# Sequential Edits to an Antibody Fv Against a DUF1659 Domain-Containing Protein

The target is a DUF1659 domain-containing protein from Clostridia.

Target sequence: MAVTESSKVSVLRLKFAVGETSGGDIKYKRKDIKNVKADATKEDVYAVGKALSDLLETKADVIAKVDEADLEKSM

Starting antibody Fv (HC, heavy chain; LC, light chain; each numbered sequentially from its first residue): VH: EVKLVESGGGLVKPGGSLKLSCAASGFTISSSIISWVRQTPEKRLEWVATIFPKGGLIYSLDSVKGRFTFFRDNARNTLYLQMSSLRSEDTAMYFCSRLRRGSPKSYWGQGTLVTVSS VL: DVLMTQTPLSLPVGLGDQASISCRSSQSVADFDGTSFLEWYLQKPGQSPKLLIYKASNRASGVPDRFSGSGSGTDFTLKISRVEAEDLGVYYCFQDYYQSSTFGGGTKLEIK

Predicted structure:
């Protein structure tokens, strides 16, 4: 009995430093670009994120791909 | 105690190269945002670059793009600035700092002097 | 690049006087939420710059309450309610909103 992924959703996430938490960690704001193809390569997603970052007024700190999927049993 | 120490400055002729170091103690440089700021002999401050952690994004002055490159040595807890094709207008005291947008604290080294002169 | 214009360039004061320094940016330095990423630094002779104010009006750690920042968008003011000898030096405003961060030209606070 195997487990498979379904309903896979991917977003391109940009993170922007805006301060510090009380513990001294970086506080971020986030902007997600939805409807990224789930099979897009991390290289292509990064290239798009970099291009978008270069067009922004402000500095983006982090480019991320965030993947989510339902886990289902298969027969 | 958070500490930053710059080194590697010196006298160099136009067109020359220097490698500056920013050595950190009291925090992990690999997970930190680090900026380079320079101060001219006229005491004007100029932001040069911001380097984000984890092989992240780098933002810099257009005038230094292609001439200044940055890399981290996590084992030595040090950030390097490799300068090439130096010009007289690059003459400055170079500071590295832990600057974080919107943070109540900033940490600066004492600086290292770069003089570009014939 | 965003131009940061400070006035005055030199500010002679008597000890105990109030001092006021202006910084104007050529473009708004506020994000969508209205937060202005405007900082003030003091540099004393022979020292590195020291953060005084962040986000336009918040005092940094350890900064006396005689320092206050105000303003938003493009026009900012640093005030010192009663100048002390330790406050002498060069004050810089700094925007860290845009991809190219910029300092103002500096204001030298000095004794009359």
């Amino acid at each position: 009995m195997a487990v498979t992924e379904s309903s896979k959703v991917s977003v391109l996430r940009l993170k922007f430093a805006v301060g510090e938490t009380s513990g001294g960690d970086i506080k971020y704001k986030r902007k997600d670009i939805k409807n990224v193809k789930a099979d897009a390569t991390k290289e292509d997603v990064y290239a798009v994120g970099k291009a978008l970052s270069d067009l922004l007024e402000t500095k983006a700190d982090v480019i991320a791909k965030v993947d989510e999927a339902d886990l289902e049993k298969s027969m | 105690e958070v500490k930053l120490v710059e080194s590697g400055g010196g006298l160099v002729k136009p067109g020359g190269s220097l490698k500056l170091s920013c050595a950190a103690s009291g925090f992990t440089i690999s997970s930190s945002i680090i900026s380079w700021v320079r101060q001219t002999p006229e005491k004007r401050l100029e932001w040069v670059a911001t380097i984000f952690p984890k092989g992240g994004l780098i933002y810099s002055l257009d005038s230094v793009k292609g001439r200044f490159t940055f890399f981290r040595d996590n084992a030595r807890n040090t950030l390097y600035l490799q300068m090439s094709s130096l010009r007289s207008e690059d003459t400055a005291m170079y500071f590295c700092s832990r600057l974080r947008r919107g943070s109540p604290k900033s940490y600066w080294g004492q600086g290292t002097l770069v003089t570009v002169s014939s | 690049d965003v131009l940061m214009t400070q006035t005055p360039l030199s500010l002679p004061v008597g000890l105990g006087d109030q001092a006021s320094i202006s910084c104007r940016s050529s473009q708004s330095v506020a994000d969508f939420d209205g937060t202005s990423f405007l900082e003030w630094y003091l540099q004393k002779p022979g020292q590195s710059p020291k953060l005084l104010i962040y986000k336009a009006s918040n005092r940094a750690s350890g900064v006396p309450d005689r320092f206050s920042g105000s303003g938003s968008g493009t026009d900012f003011t640093l005030k010192i309610s009663r100048v002390e000898a330790e406050d002498l030096g060069v004050y810089y405003c700094f925007q860290d909103y845009y991809q190219s961060s910029t300092f103002g030209g500096g204001t030298k606070l000095e004794i009359k």

All structures and outcomes below were computed by models; none was measured in an experiment.

## LC Y97L

The first mutant carried one swap in CDR-L3. In the starting design, LC Tyr97 hydrogen-bonded to target Glu57, and its backbone bonded to target Thr58, against which the ring also rested. Computed binding was essentially unchanged, so the starting design remained the incumbent. Leu97 kept only the packing against Thr58, while LC Asp33 newly packed against target Lys29. Leucine has no hydroxyl to offer Glu57, yet the contacts do not explain why that loss cost nothing here.

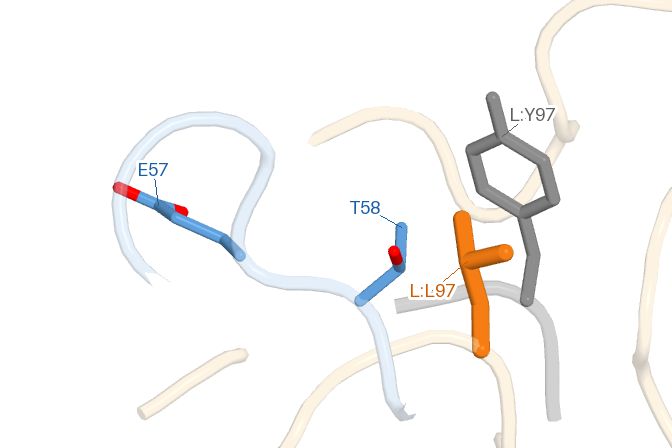
Close-up of LC Y97L near target Glu57 and Thr58, with the old side chain in gray, the new one in orange and the target's residues in blue. Each close-up shows one of several predicted models, with close polar atoms joined by dashes; the text counts only contacts that most of the models share.

## HC L57M

HC Leu57, in CDR-H2, packed against target Lys50, Ala60 and Ile63. Replacing it with methionine was predicted to improve binding, and the mutant became the incumbent. Met57 stayed against Lys50 and Ile63, let go of Ala60, and gained a backbone-to-backbone hydrogen bond with target Asp61. Elsewhere, HC Ser103 stopped packing against target Glu20. Methionine is also nonpolar, so the swap probably preserved the greasy character of this spot while the new backbone bond added to it.

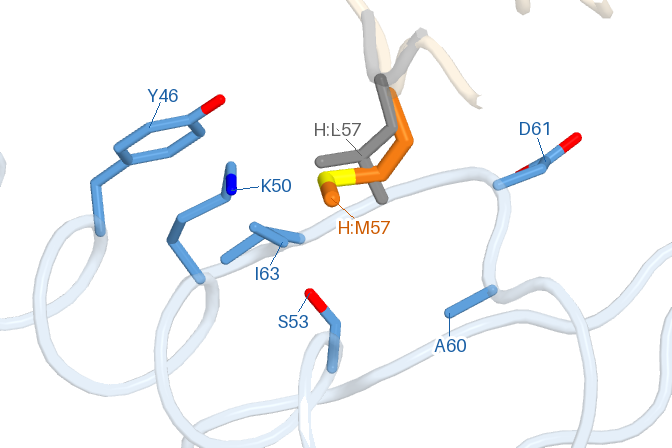
Close-up of HC L57M near target Tyr46, Lys50, Ser53, Ala60, Asp61 and Ile63.

## LC Y97L with HC Met57 in place

The same light-chain swap was tried again on the new incumbent. There, LC Tyr97 packed against target Thr58 and bonded to it through its backbone, but the hydrogen bond to Glu57 was no longer modelled. This time the modelled interaction got weaker, and the incumbent stayed. Leu97 kept the backbone bond but lost the packing. New packing by LC Phe32 on target Lys29 and by LC Gln99 on target Glu57 did not make up the difference. The likely cost was the tyrosine's larger aromatic surface, although the earlier neutral result shows that the penalty depends on the surrounding design.

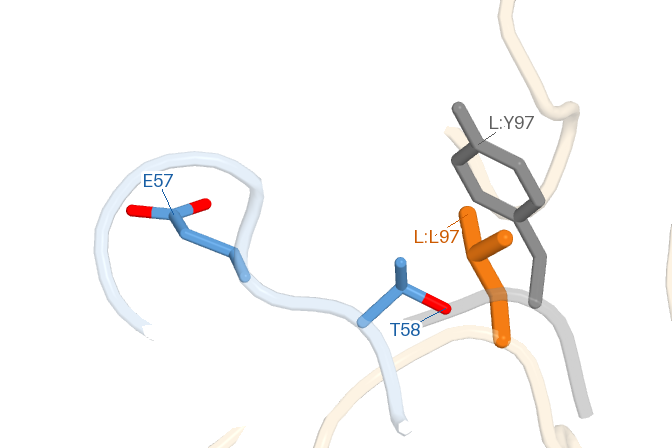
Close-up of LC Y97L near target Glu57 and Thr58.

## HC F52E/R101V with LC D96W

Three swaps were combined. HC Phe52 packed against target Lys59 and Asp61. The side chain of HC Arg101 hydrogen-bonded to Thr58 and to the backbones of Ala17 and Lys59, while its own backbone paired with that of Gly19. LC Asp96 formed a salt bridge with Lys59. The mutant showed a large predicted loss and was dropped. None of the three new residues could be placed with confidence, so there are no new contacts to compare. Valine cannot form arginine's side-chain hydrogen bonds, and tryptophan has no charge to pair with Lys59; either could have contributed, but the trial cannot separate them.

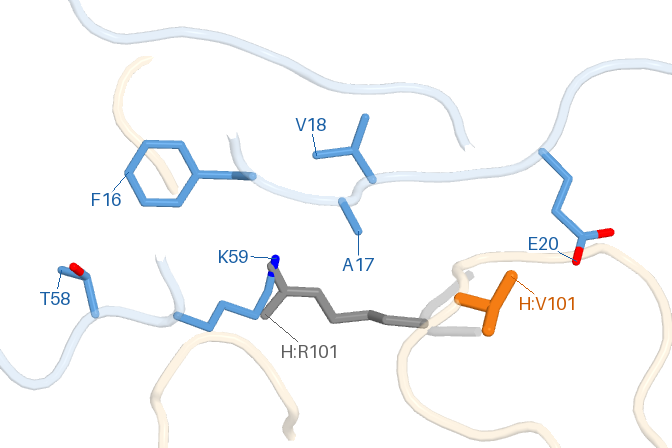
Close-up of HC R101V near target Phe16, Ala17, Val18, Glu20, Thr58 and Lys59.

## HC M57L with LC Y97L/Q99Y

This mutant returned HC Met57 to leucine and changed two neighbors in CDR-L3. Met57 packed against target Lys50 and Ile63 and paired with Asp61 through its backbone; LC Tyr97 held Thr58 as before. The side chain of LC Gln99 hydrogen-bonded to the backbones of Ser53, Leu56 and Thr58, its backbone paired with that of Glu57, and it packed against Thr58. Computed binding went down sharply, and the incumbent was kept. Again, no new side chain settled into a reliable position. Tyrosine lacks glutamine's amide, which may have cost the bonds to the target's backbone, but the blame cannot be assigned.

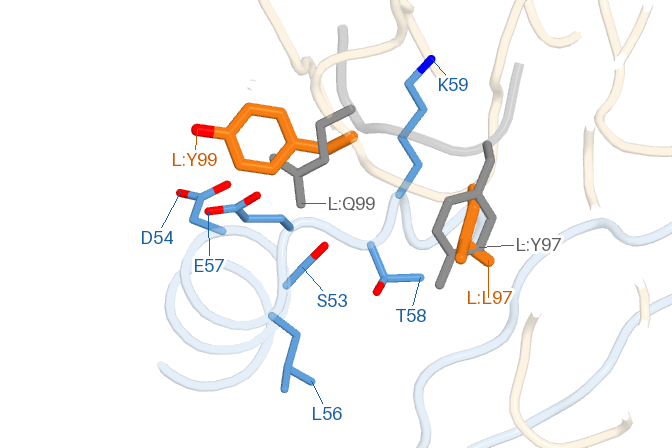
Close-up of LC Y97L/Q99Y near target Ser53, Asp54, Leu56, Glu57, Thr58 and Lys59.

## HC I33K with LC F32Y

HC Ile33, in CDR-H1, packed against target Ile26, while LC Phe32, in CDR-L1, had no lasting contact with the target. Changing both was predicted to impair binding severely, and the mutant was not carried forward. The model gave no trustworthy placement for either new residue. A likely contributor is the positive charge of lysine, a poor match for nonpolar Ile26, though the light-chain swap was never tested apart from it.

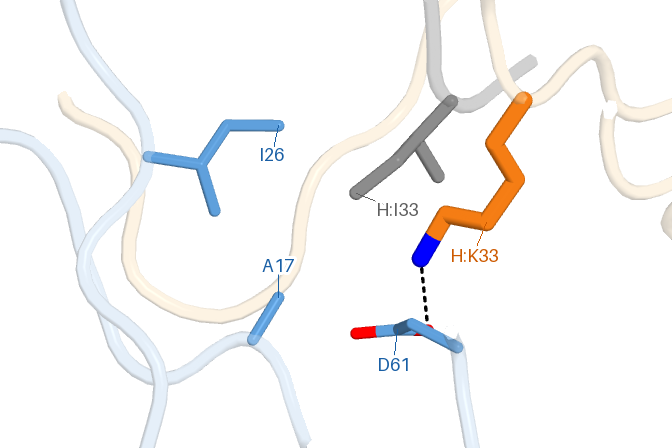
Close-up of HC I33K near target Ala17, Ile26 and Asp61.

## HC S103T

HC Ser103, in CDR-H3, hydrogen-bonded to target Glu20. With threonine there, the modelled interaction became weaker, and the incumbent stood. Thr103 packed against Gly19 and Glu20 but lost the hydrogen bond, and the neighboring HC Arg100 lost its salt bridge with Glu20. A new hydrogen bond from HC Tyr59 to target Ser53 did not compensate. Since threonine also has a hydroxyl, its extra bulk is the likelier source of the disturbance.

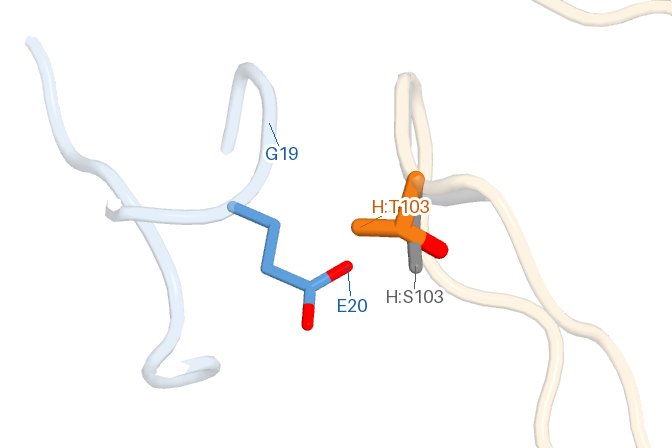
Close-up of HC S103T near target Gly19 and Glu20.

## HC R100I with LC D31Q/F32W

HC Arg100 formed a salt bridge with target Glu20, hydrogen-bonded through its side chain to the backbone of Gly24, and packed against Ile26. LC Asp31 formed a salt bridge with Lys29; LC Phe32 had no steady contact. Together the three swaps brought a predicted gain, and this mutant became the incumbent. Ile100 packed against Gly19, Glu20 and Ile26, while HC Arg98 took over both the salt bridge with Glu20 and the bond to the Gly24 backbone. HC Ser103 packed against Glu20 once more. Trp32 spread over Phe16, Lys29 and Lys31, whereas Gln31 made only slight contact with Val18 and Lys29. There were losses too: HC Arg101 gave up its bond to the Lys59 backbone, and HC Pro104 its packing on Glu20. The gain may reflect added nonpolar and aromatic contact with Glu20's charge still answered, but no single swap can be credited.

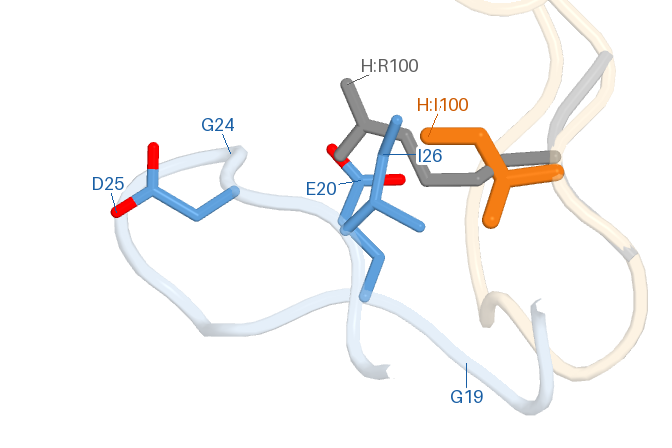
Close-up of HC R100I near target Gly19, Glu20, Gly24, Asp25 and Ile26.

## HC F52L/S103T with LC D33R

HC Phe52 packed against target Lys59 and Asp61, HC Ser103 hydrogen-bonded to and packed against Glu20, and LC Asp33 formed a salt bridge with Lys29. With all three changed, the predicted loss was large, and the incumbent remained. Leu52 kept only Asp61, Thr103 again packed against Gly19 and Glu20 without the hydrogen bond, and Arg33 found no stable partner. HC Arg101 gained a salt bridge with Asp61 and a bond to the Lys59 backbone, and HC Tyr59 a bond to Ser53, but HC Arg98 lost its bond to the Gly24 backbone. Placing arginine's positive charge near Lys29 probably hurt, though its share is unknown.

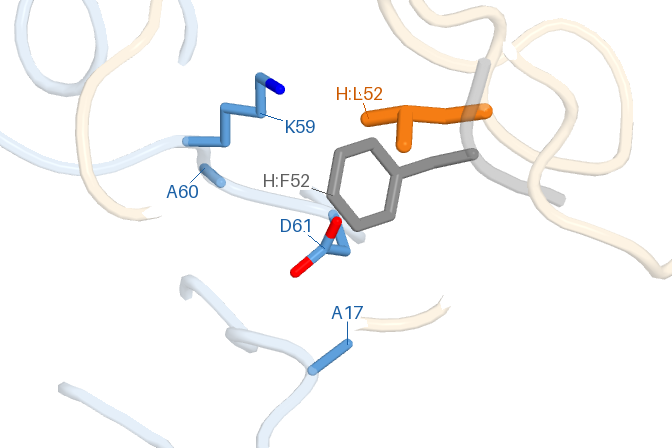
Close-up of HC F52L near target Ala17, Lys59, Ala60 and Asp61.

## HC M57L/I100R/R101Y

In the incumbent, HC Met57 packed against target Lys50 and Ser53, and HC Ile100 against Gly19, Glu20 and Ile26. HC Arg101 used its side chain to bond to Thr58 and the Ala17 backbone, and its backbone to pair with Gly19. Changing all three sent computed binding far down, and the mutant was discarded. Leu57 packed against Lys50, Ala60 and Ile63. Arg100 regained a salt bridge with Glu20 but lost Ile26, and Tyr101 kept the Gly19 pairing and packed on Ala17 without arginine's side-chain bonds. LC Gln99 gained bonds to Ser53 and Asp54, while LC Tyr97 lost its backbone bond to Thr58. The missing arginine bonds are a plausible cause, not an isolated one.

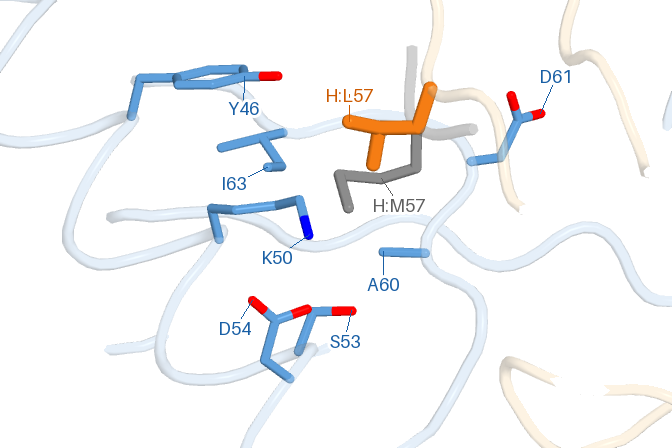
Close-up of HC M57L near target Tyr46, Lys50, Ser53, Asp54, Ala60, Asp61 and Ile63.

## HC M57H with LC F37W

HC Met57 packed against target Lys50 and Ser53, and LC Phe37, in CDR-L1, against Val18. The double swap produced a predicted loss, leaving the incumbent in place. His57 hydrogen-bonded to Tyr46 and packed against Tyr46, Asp61 and Ile63, but no longer touched Lys50. Trp37 still packed against Val18. Histidine's polarity may suit this spot less well than methionine, but the contacts alone do not account for the result.

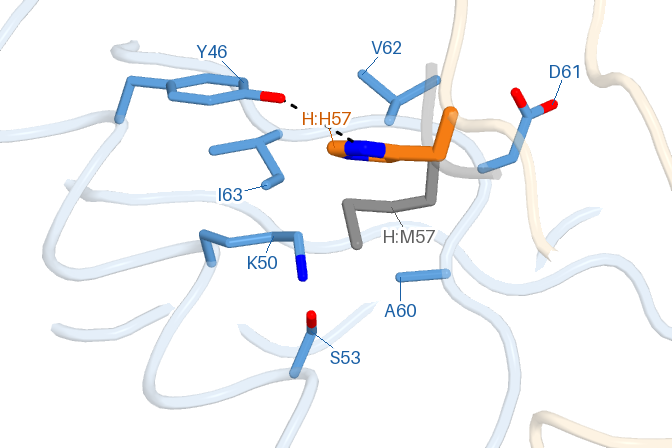
Close-up of HC M57H near target Tyr46, Lys50, Ser53, Ala60, Asp61, Val62 and Ile63.

## HC P53Y with LC Y98R/Q99Y

HC Pro53 packed against target Ile26. LC Tyr98 packed against Glu57 and bonded to Lys59 through its backbone, and LC Gln99 held the backbones of Ser53, Leu56, Glu57 and Thr58. This mutant was predicted to bind much more weakly and went no further. Tyr53 kept Ile26 and added packing and a hydrogen bond to Tyr28. Arg98, however, only grazed Leu56 and Glu57, and Tyr99 kept the Glu57 pairing and packed on Lys59 but lost glutamine's side-chain bonds. HC Ile100 also came away from Gly19 and Glu20. The lost CDR-L3 bonds probably outweighed the new ones to Tyr28.

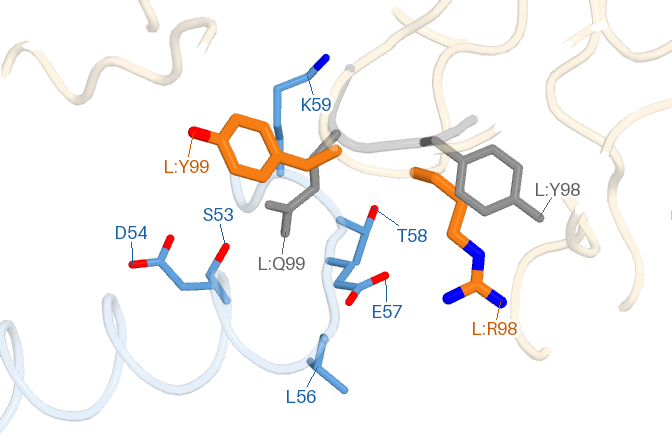
Close-up of LC Y98R/Q99Y near target Ser53, Asp54, Leu56, Glu57, Thr58 and Lys59.

## HC P53L with LC D33E

HC Pro53 packed against target Ile26, and LC Asp33 formed a salt bridge with Lys29. Computed binding went up with both swaps, and the mutant became the incumbent. Leu53 had no steady contact, while Glu33 preserved the salt bridge, as expected from its matching charge. HC Gly55 gained a backbone bond to Tyr46, and HC Arg101 regained its bond to the Lys59 backbone. Against that, HC Lys54 now sat near the like-charged Lys15, HC Arg98 lost the Gly24 backbone, HC Ile100 lost Gly19, and LC Trp32 lost Lys31. With contacts both gained and lost, the source of the improvement is unclear.

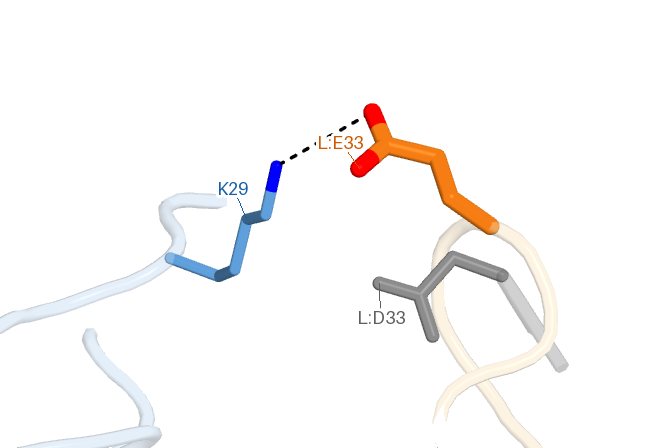
Close-up of LC D33E near target Lys29.

## HC F52Y with LC Y97F

HC Phe52 packed against target Lys59 and Asp61. LC Tyr97 hydrogen-bonded to Glu57, packed against Glu57 and Thr58, and bonded to Thr58 through its backbone. The pair of swaps was predicted to impair binding, so the incumbent held. Tyr52 kept both of its predecessor's contacts. Phe97 kept Thr58 but lost Glu57 altogether, plausibly because it has no hydroxyl, although Tyr52 cannot be ruled out as a cause.

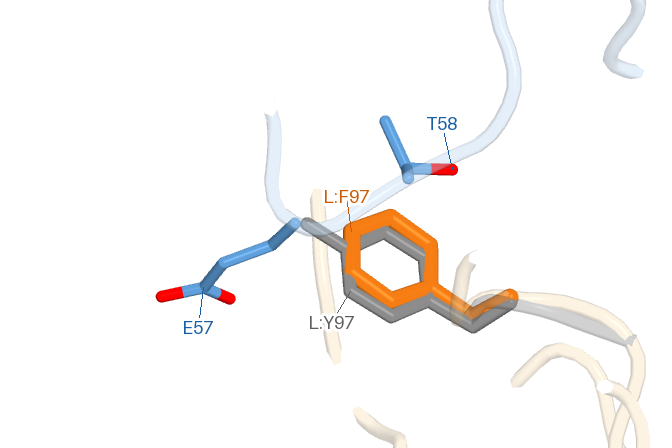
Close-up of LC Y97F near target Glu57 and Thr58.

## HC I33N with LC W32L/Q99W

HC Ile33 packed against target Ile26, and LC Trp32 against Phe16, Val18, Lys29 and Thr58. LC Gln99 held the backbones of Ser53, Leu56, Glu57 and Thr58. Changing all three left computed binding about level, and the incumbent was retained. Asn33 merely brushed Asp61, and Leu32 kept only Val18. Trp99 kept the Glu57 pairing, packed against Glu57 and Thr58, and bonded to Lys59 through its backbone. HC Met57 also reached Ala60, Asp61 and Val62, and HC Lys54 moved away from Lys15. These gains may have offset the losses.

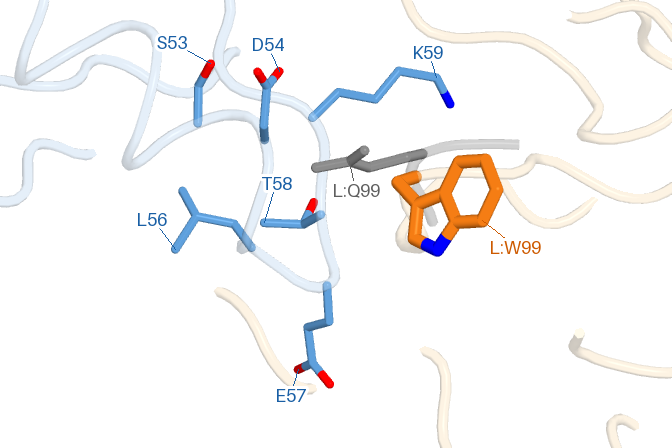
Close-up of LC Q99W near target Ser53, Asp54, Leu56, Glu57, Thr58 and Lys59.

## The final design

The best design overall was the HC P53L/LC D33E mutant, which also carried HC L57M/R100I and LC D31Q/F32W. Its predicted improvement over the starting design was large, and its interface was modelled with confidence.

Final design: VH: EVKLVESGGGLVKPGGSLKLSCAASGFTISSSIISWVRQTPEKRLEWVATIFLKGGMIYSLDSVKGRFTFFRDNARNTLYLQMSSLRSEDTAMYFCSRLIRGSPKSYWGQGTLVTVSS VL: DVLMTQTPLSLPVGLGDQASISCRSSQSVAQWEGTSFLEWYLQKPGQSPKLLIYKASNRASGVPDRFSGSGSGTDFTLKISRVEAEDLGVYYCFQDYYQSSTFGGGTKLEIK

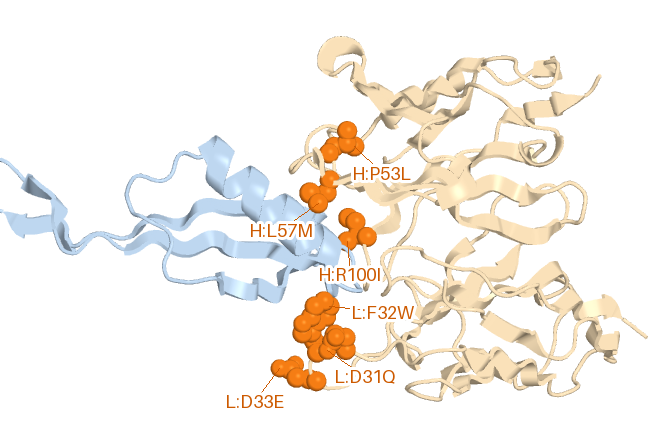
The whole final complex, with the target in pale blue, the binder in pale orange and the side chains that differ from the start as orange spheres.

## What this target wants from a binder

On the heavy chain, the predictions favor a flexible nonpolar residue at position 57, facing target Lys50 and Ile63. Methionine beat leucine when tested alone, and histidine fared worse alongside another swap. At position 103, small serine is preferred beside Glu20; threonine lost ground alone and again in a group. The best design pairs nonpolar Ile100, against Ile26, with Arg98, whose positive charge answers Glu20. Arg101 appears valuable for its many hydrogen bonds, and Phe52 for its packing on Lys59 and Asp61, but their replacements were tested only in groups. Position 33 seems to tolerate a neutral residue better than lysine, with the same reservation.

On the light chain, an acid at position 33 suits Lys29, and Asp96 plays the same part for Lys59. Tyr97 is the safer choice near Glu57 and Thr58, although leucine there was neutral once. Gln99 binds the target's backbone well: tyrosine appeared only in groups that fell sharply, while tryptophan was tolerated in one. An aromatic residue at position 32 can cover Phe16 and Val18, though leucine there was part of a neutral mutant.

What the predictions advise against is adding positive charge near Lys29 or Lys59, giving up hydrogen bonds to the target's backbone, and crowding Glu20. Most of these warnings come from combined swaps, so they are best treated as leads to be tested one residue at a time.